Target, glucosyl-3-phosphoglycerate synthase from Alicyclobacillaceae: MAPESHNCEGGQRPVKVCVLIPAWNEADRIDQTILAVRTLDIVDEIWVIDDGSTDDTYRVSMEAGARVIRHSTNYGKGAALYSGMLVADADIVVFLDADLCETAVECEKLIRPLLEDRCDMTIGQLPKPLKGGFGLVKNFARGGIRKLGGIEVQAPLSGQRALNRRVLDAIGNLGSGYGVEVGMTIDAARKGMRLLEVEVNMKNREYGRDLRGFVHRGKQLIQIARVLLSRWQMR

Starting nanobody, numbered sequentially along the chain: EVQLVESGGGLVQPGGSLTLSCAASGFTVRKSNNAWYRQAPGKKRELVAYIAETGEADYMKSVKGRFTISRDNAKNSVYLQMNSLRAEDTAVYYCAAFVPLRAALYWGQGTLVTVSS

Predicted structure:
């Protein structure tokens, strides 16, 4: 039996960091994202949640060195993140989009403040989109977080986040779509968690302002509204 | 109402075997991702095994080859077969499920496994 004194050296165990990547039909980019994250010595595990992909997302992710959970169909980002949280046996969990490619290395900036105990959750502030983003959804989310969470956040819809175990244990039903990000922000704020927004030079896909773009933004507003109503009723 | 109820824990000698059961109600285990966690006194809860909705399973390093996770869709239950048990396997074992259609995680209350001479 090994002496127990060796287990107490330094006072605490090393912090385990796990990256969760929800993915649906991302075979063309997900390997670059996984490989970029693998260059970071502070990351211990990478989980891809294959949310019912019909392309080679599963195989490409496995070959790039990620562990993978598969869904039988597309259940959506919130379901995928919750599925990842089922297996996220870690002190810090990092949510990253599947399409960041090489820019995923910027997640180190999300992780370090938690390692340094400066906050409980980091929210990645991405550069302004080159195509005109639709600020209505962002402003609606920001207002809801202010009203129901009592805090101001500049990037309320950012899916690039790192969370410690305190936050993971505090968040409730996340809803779907952008409701996921809004819900976890409000839940964390209500429990007194320390949130920090961090500039990250990440690039992901963006929706335009065509007809399909308006329908998609309408769905996003409904998803956020449902999360806000849920938190308002639970005040 | 969703419930997970673990059973099958108990006292067993080193080298022995034990089967844990997790009976699910309020959802179908065929349409869920399932895991077993364990927590020894004074230690953090840790993932032991998982089985994806699509049937792929994996295990923590120290139990691979000794433990097997499975589902029985007819009985709506998840199992953990534990063979070649060791003292370090002593813990409270928890069944967990992610139910995609509900977008939620569910936990059982746990069942104690004690491996002792």
């Amino acid at each position: 039996m090994a002496p127990e004194s060796h287990n107490c050296e330094g006072g605490q165990r090393p912090v385990k960091v796990c990256v969760l990547i929800p993915a649906w039909n991302e075979a063309d980019r997900i390997d670059q994202t996984i490989l970029a994250v693998r260059t970071l010595d502070i990351v211990d595990e990478i989980w891809v949640i294959d949310d019912g992909s019909t392309d080679d997302t599963y195989r490409v992710s496995m070959e790039a060195g990620a562990r993978v959970i598969r869904h039988s169909t597309n259940y959506g980002k919130g379901a995928a993140l919750y599925s990842g949280m089922l297996v996220a046996d870690a002190d810090i969990v990092v949510f990253l989009d599947a399409d960041l490619c090489e820019t995923a290395v910027e997640c180190e900036k999300l992780i370090r403040p938690l390692l340094e105990d400066r906050c409980d959750m980091t929210i990645g502030q991405l550069p302004k989109p080159l195509k005109g983003g639709f600020g209505l959804v962002k402003n609606f989310a920001r207002g809801g977080i202010r009203k129901l969470g009592g805090i101001e956040v500049q990037a309320p819809l950012s899916g690039q986040r790192a969370l410690n175990r305190r936050v993971l244990d505090a968040i409730g039903n996340l809803g779907s779509g952008y409701g996921v990000e809004v819900g976890m922000t409000i839940d964390a704020a209500r429990k007194g968690m320390r949130l920090l927004e961090v500039e990250v030079n990440m690039k992901n896909r963006e929706y335009g302002r065509d007809l399909r773009g308006f329908v998609h933004r309408g769905k996003q507003l409904i998803q956020i509204a449902r999360v806000l109503l849920s938190r308002w009723q639970m005040r | 109402e969703v419930q997970l109820v673990e059973s099958g824990g108990g006292l067993v000698q080193p080298g022995g075997s034990l089967t844990l059961s997790c009976a699910a109600s309020g959802f179908t285990v065929r349409k869920s991702n399932n895991a077993w966690y364990r927590q020894a006194p004074g230690k953090k809860r840790e993932l032991v095994a998982y089985i994806a909705e699509t049937g792929e399973a994996d295990y923590m390093k120290s139990v691979k080859g000794r433990f097997t996770i499975s589902r029985d869709n007819a009985k709506n239950s998840v199992y953990l077969q534990m063979n070649s048990l060791r003292a370090e396997d002593t813990a409270v074992y928890y069944c967990a499920a992610f139910v995609p259609l509900r977008a939620a995680l569910y936990w059982g209350q746990g069942t104690l496994v004690t491996v002792s001479s």

All structures and binding outcomes here are computed predictions, not measurements.

## Mutant 1

In the binder's CDR3, Pro100 rests against target Tyr75, and Ala104 has no steady contact. In which direction do p.Pro100Leu and p.Ala104Gln together shift affinity?

Prediction: Upward; affinity likely rises, and this becomes the parent sequence. Leu100 reaches target His71 as well as Tyr75, while Gln104 grazes target Asn173. Broader packing against the two rings may explain the gain, though neither substitution is tested alone.

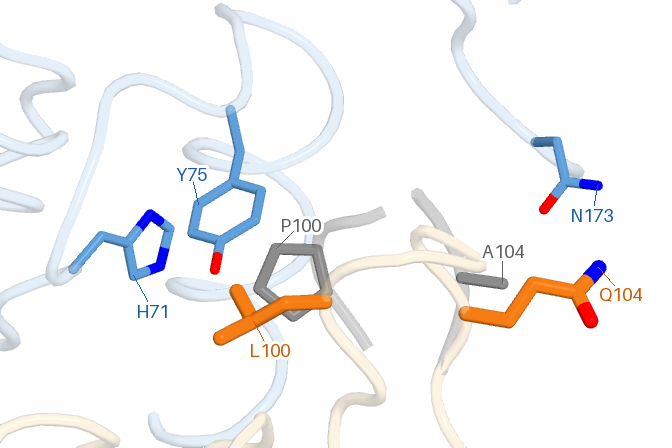
Substitutions p.Pro100Leu and p.Ala104Gln, with old side chains gray, new ones orange, and target His71, Tyr75 and Asn173 blue. Throughout, dashed lines are the polar contacts of just the one model drawn; the discussion ignores those that don't recur across predictions.

## Mutant 2

In CDR1, Arg30 has no stable partner, and Asn33 hydrogen-bonds to target His71 and Ser83. Are p.Arg30Ser and p.Asn33Val likely to harm binding?

Prediction: No, they are likely beneficial, and both join the parent sequence. Ser30 stays unengaged, Val33 packs against target Ile69 and Leu86, and binder Ala52 also meets Ile69. Added hydrophobic contact may outweigh the lost polar bonds, including binder Glu56's salt bridge to target Arg70.

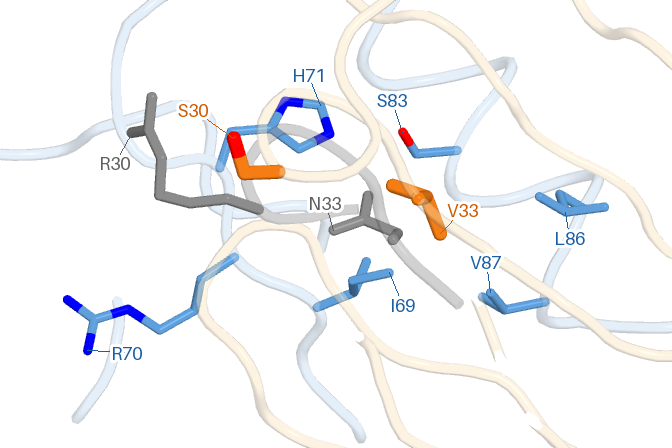
Substitutions p.Asn33Val and p.Arg30Ser with target Ile69, His71, Ser83 and Leu86.

## Mutant 3

Ala52 in CDR2 lies against target Ile69, and Ala103 in CDR3 brushes target Asn173 and Gly175. Would p.Ala52Val with p.Ala103Pro be worth keeping?

Prediction: No, modelled binding declines, and the pair is dropped. Val52 still meets Ile69, and Pro103 packs against target Ala79 and Tyr82. However, binder Val33, Tyr37 and Thr54 lose their packing with target Ile69, Leu86 and Arg70, respectively. Extra bulk or a stiffer loop may displace them.

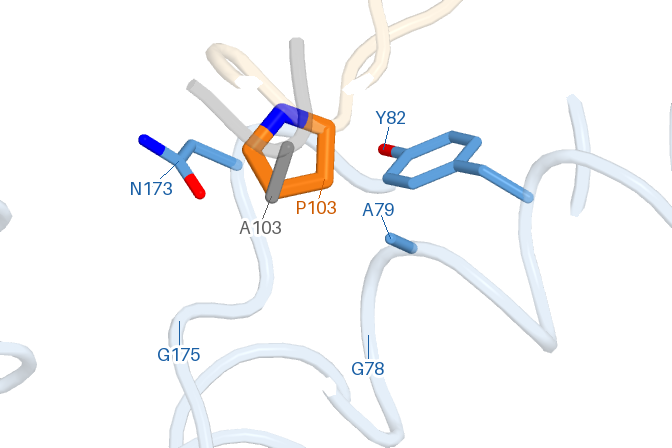
Substitution p.Ala103Pro with target Ala79, Tyr82, Asn173 and Gly175.

## Mutant 4

Glu53 in CDR2 packs against and hydrogen-bonds to target Ser72 and Tyr75. Is p.Glu53Asp likely to make the binder stickier?

Prediction: No, binding is likely unchanged, and Glu53 stays. Asp53 keeps the hydrogen bonds and shifts its packing from Tyr75 to target His71, while binder Glu56 regains its salt bridge. The shorter carboxylate seems to do the same job.

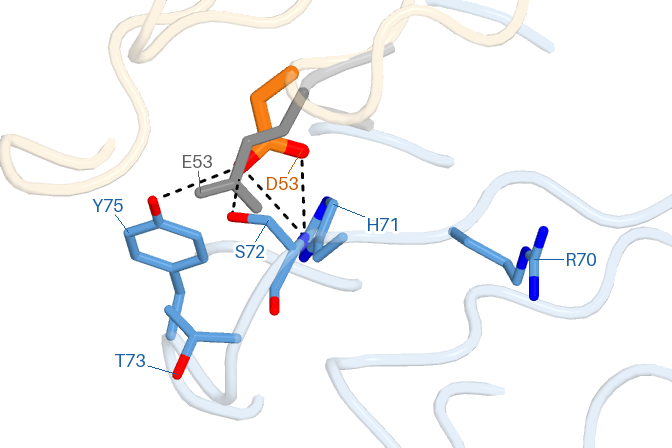
Substitution p.Glu53Asp with target His71, Ser72 and Tyr75.

## Mutant 5

Binder Glu53 bonds to target Ser72 and Tyr75, and its neighbor Thr54 leans on target Arg70 and Ser72. Which way do p.Glu53Ala and p.Thr54Leu move affinity?

Prediction: Downward; affinity likely drops sharply, and neither is kept. Ala53 only skims Arg70, while Leu54 lies along target Arg70, His71 and Ser72. Losing the carboxylate's hydrogen bonds is a plausible cause, although this pair alone cannot establish it.

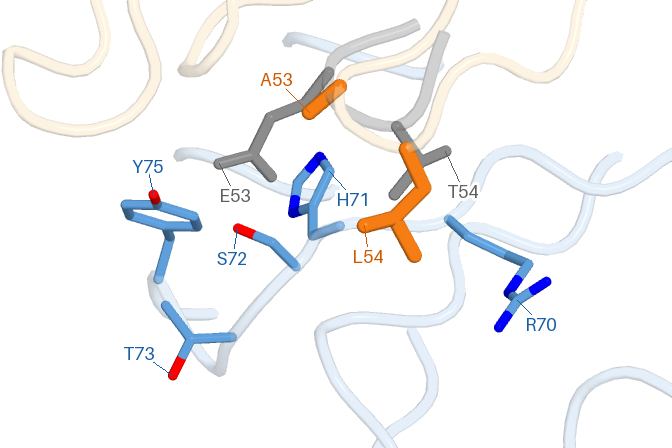
Substitutions p.Glu53Ala and p.Thr54Leu with target Arg70, His71, Ser72 and Tyr75.

## Mutant 6

Leu101 in CDR3 sits against target Tyr75. Is p.Leu101Arg likely to be harmful?

Prediction: No, it is likely neutral, and the parent sequence stands. Arg101 hardly reaches Tyr75, and binder Ala35 loses its packing with target Leu86, suggesting that neither contact is critical.

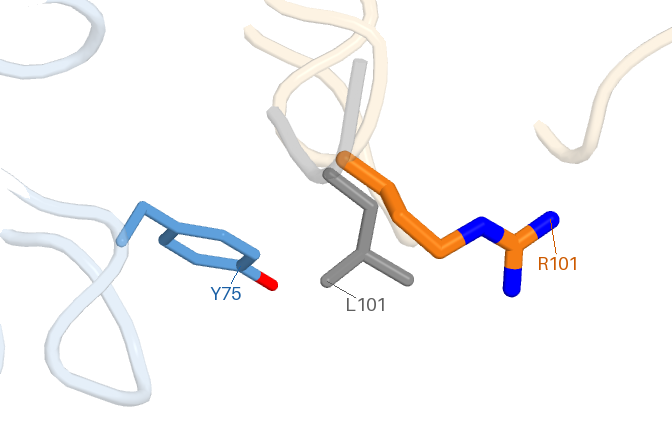
Substitution p.Leu101Arg with target Tyr75.

## Mutant 7

Phe98 in CDR3 presses on Ala79 and Tyr82 in a target helix. Would p.Phe98Asn be worth adopting?

Prediction: Yes, computed binding improves, and Asn98 enters the parent sequence. It still meets Tyr82 and hydrogen-bonds to target Ser83 and the Ala79 backbone. Binder Leu105 also regains contact with Tyr82. The amide probably satisfies polar groups that a phenyl ring cannot.

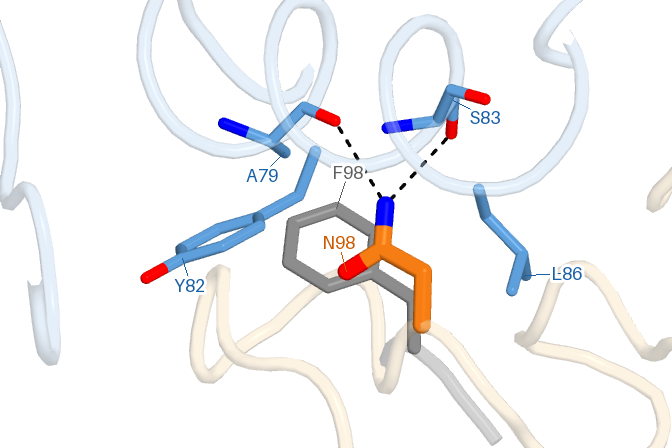
Substitution p.Phe98Asn with target Ala79, Tyr82 and Ser83.

## Mutant 8

Tyr50 in CDR2 covers target Trp47, Ile69 and Val87, while Ala97 in CDR3 grazes target Leu86. Are p.Tyr50Trp and p.Ala97Tyr likely to make the binder stickier?

Prediction: No, binding is likely unchanged, and neither is carried forward. Trp50 covers the same hydrophobic patch, and Tyr97 still only brushes Leu86, so the added bulk apparently finds nothing new.

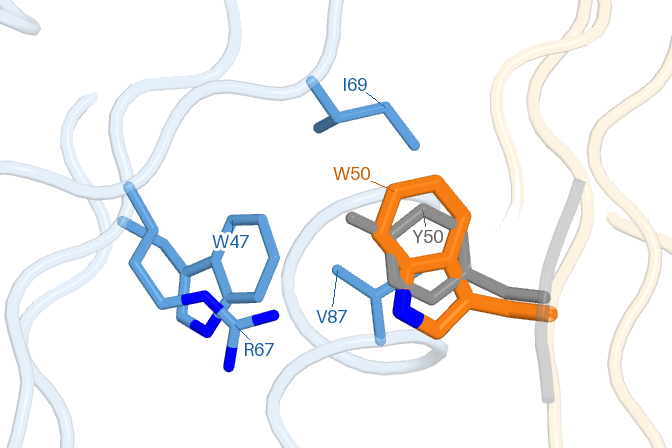
Substitution p.Tyr50Trp with target Trp47, Ile69 and Val87.

## Mutant 9

Binder Thr54 contacts target Arg70 and Ser72. In which direction does p.Thr54Leu alone shift affinity?

Prediction: Neither; affinity is likely unchanged, and Thr54 stays. Leucine keeps both contacts. This points to p.Glu53Ala as the damaging part of mutant 5, although the parent sequence has since changed at position 98.

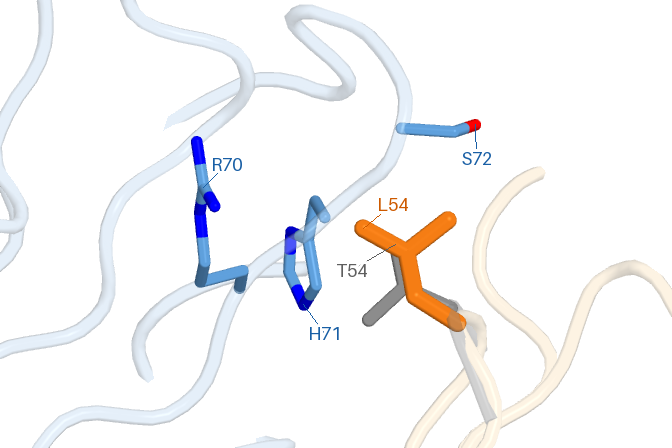
Substitution p.Thr54Leu with target Arg70, His71 and Ser72.

## Mutant 10

In CDR3, the Arg102 backbone hydrogen-bonds to target Asn173, and Leu105 lies against target Tyr82 and Leu86. Are p.Arg102Ala and p.Leu105Asn likely to harm binding?

Prediction: No, they are likely neutral, and the parent sequence stands. Ala102 keeps the bond, which needs only the backbone. Asn105 retains both contacts and hydrogen-bonds to the Tyr82 backbone, perhaps offsetting its lower hydrophobicity.

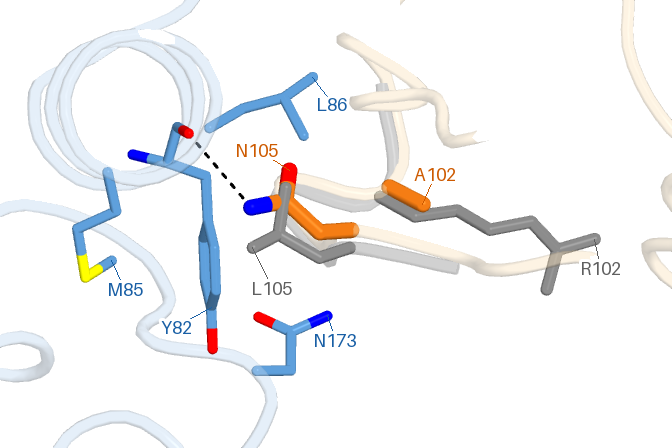
Substitutions p.Leu105Asn and p.Arg102Ala with target Tyr82, Leu86 and Asn173.

## Mutant 11

Binder Glu53 still bonds to target Ser72 and Tyr75. With Asn98 now in the parent sequence, would p.Glu53Asp be worth keeping?

Prediction: Not especially; expected binding barely changes, and Glu53 remains. Asp53 holds Ser72 and meets target His71 but loses Tyr75. Binder Thr54's new contact with His71 and Glu56's salt bridge to target Arg70 may compensate.

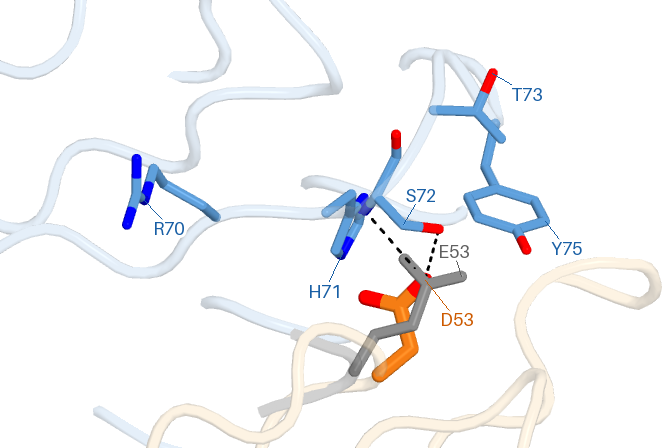
Substitution p.Glu53Asp with target Arg70, His71, Ser72 and Tyr75.

## Mutant 12

Binder Glu53 engages target Ser72 and Tyr75, and binder Leu105 meets target Tyr82 and Leu86. Is p.Glu53Asp plus p.Leu105Ile likely to make the binder stickier?

Prediction: No, binding is likely unchanged, and neither is kept. Asp53 again bonds to Ser72 but not Tyr75, and Ile105 packs as leucine does. The hydrogen bond to Tyr75 therefore seems dispensable.

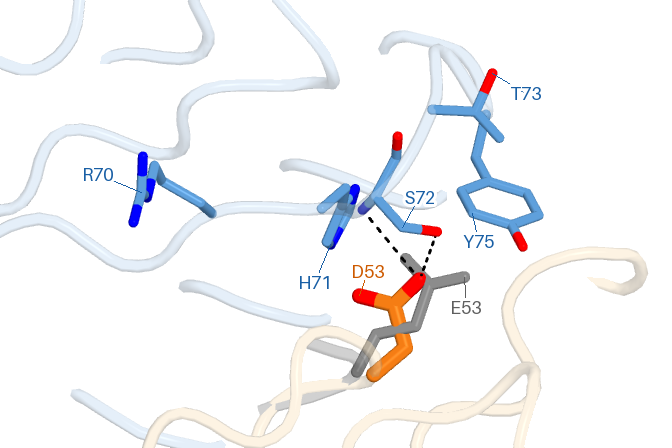
Substitution p.Glu53Asp with target His71, Ser72 and Tyr75.

## Mutant 13

Val33 in CDR1 touches target Ile69 and Leu86. Which way does p.Val33Thr move affinity?

Prediction: Neither way; affinity likely holds steady, and Val33 stays. Threonine, similar in shape, keeps Leu86 and trades Ile69 for packing and a hydrogen bond with target Ser83, apparently an even exchange.

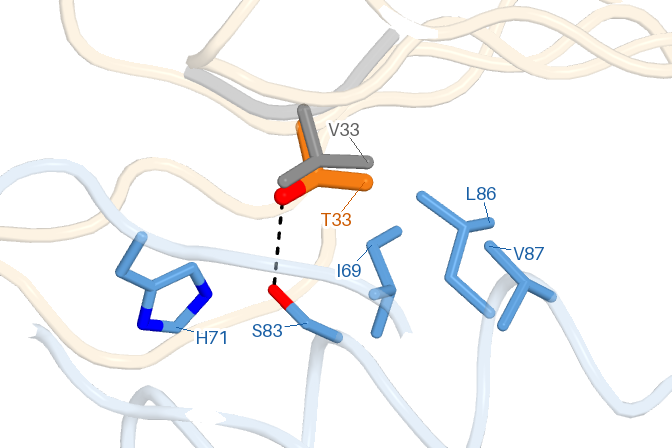
Substitution p.Val33Thr with target Ile69, Ser83 and Leu86.

## Mutant 14

Binder Asn98 hydrogen-bonds to target Ala79 and Ser83 and rests on Tyr82 in the same helix. Is p.Asn98His likely to be harmful?

Prediction: No, it is likely neutral, and Asn98 remains. Histidine packs against all three and hydrogen-bonds to Ser83. That bond, which phenylalanine lacks, may be why both polar residues serve.

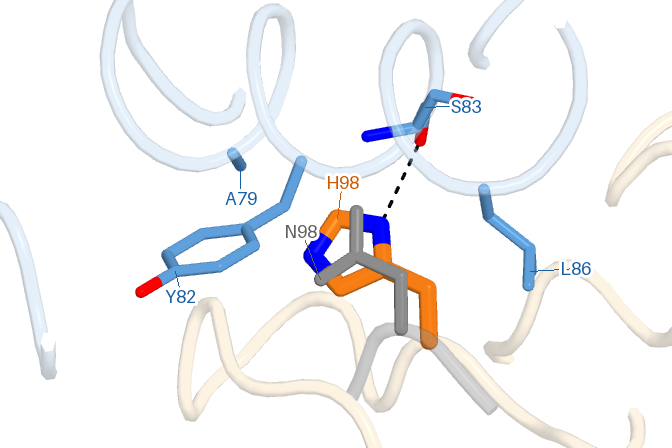
Substitution p.Asn98His with target Ala79, Tyr82 and Ser83.

## Mutant 15

Lys31 in CDR1 skims target Ser72 and Tyr75, while binder Leu105 contacts target Tyr82 and Leu86. Would p.Lys31Glu with p.Leu105Ile be worth keeping?

Prediction: Not especially; modelled binding hardly moves, and neither is adopted. Glu31 just brushes Tyr75, and Ile105 preserves both contacts. Position 31 is probably too peripheral for a charge reversal to matter.

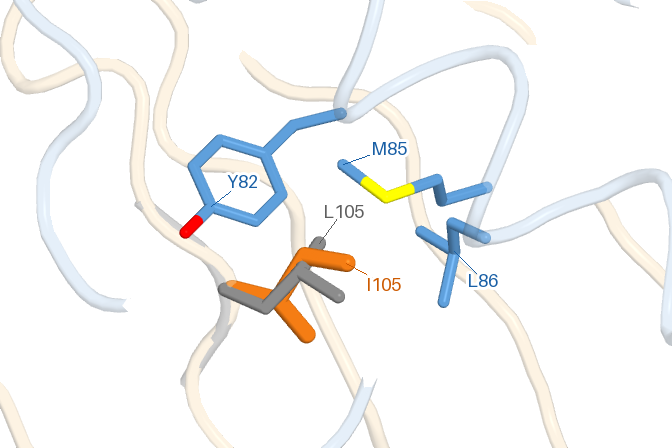
Substitution p.Leu105Ile with target Tyr82, Met85 and Leu86.

## Mutant 16

Binder Glu53 bonds to the target loop at Ser72 and Tyr75, and binder Leu105 meets the target helix at Tyr82 and Leu86. Are p.Glu53Phe and p.Leu105Trp likely to make the binder stickier?

Prediction: No, it is likely far less sticky, and both are discarded. The binder cannot be placed reliably, so contacts offer no explanation. Lost hydrogen bonds at 53 or crowding by either aromatic side chain could be responsible.

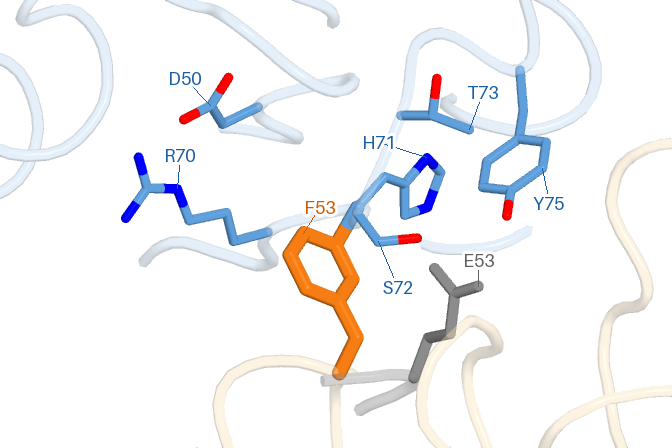
Substitution p.Glu53Phe with target His71, Ser72 and Tyr75.

## What this target wants

Mutant 7 is the best design overall, predicted to bind far better than the start. It carries p.Arg30Ser, p.Asn33Val, p.Phe98Asn, p.Pro100Leu and p.Ala104Gln.

Final sequence: EVQLVESGGGLVQPGGSLTLSCAASGFTVSKSVNAWYRQAPGKKRELVAYIAETGEADYMKSVKGRFTISRDNAKNSVYLQMNSLRAEDTAVYYCAANVLLRAQLYWGQGTLVTVSS

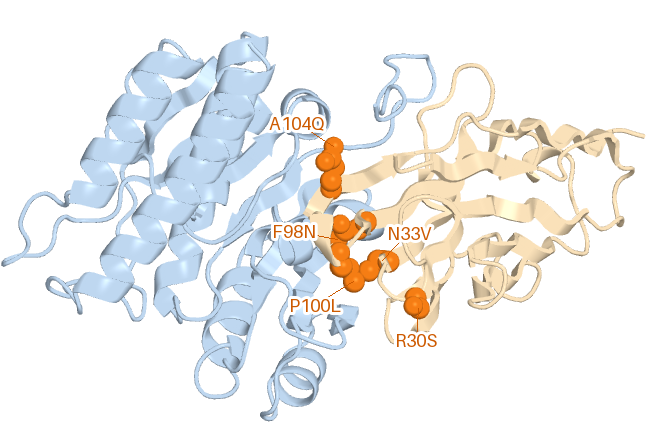
The final complex, with the target pale blue, the binder pale orange and side chains that differ from the start as orange spheres.

The predictions favor a carboxylate, Glu or Asp, at binder position 53 to bond with target Ser72, and Asn or His at 98 to bond with target Ser83. They also favor Val or Thr at 33 against target Leu86, and Leu at 100 against target His71 and Tyr75, though those gains come from paired substitutions. Either Tyr or Trp at 50 covers target Trp47, Ile69 and Val87.

Binder Tyr37 and Leu47 add framework contacts, and binder Lys44 and Asp58 form salt bridges with target Asp91 and Arg67, respectively, but none is tested by substitution. Binder positions 31, 54, 97, 101 and 102 tolerate the replacements tried, and 105 accepts Leu, Ile or Asn.

The predictions disfavor combining Val52 with Pro103 and, most strongly, both mutants that replace the binder's carboxylate at 53 with a nonpolar side chain.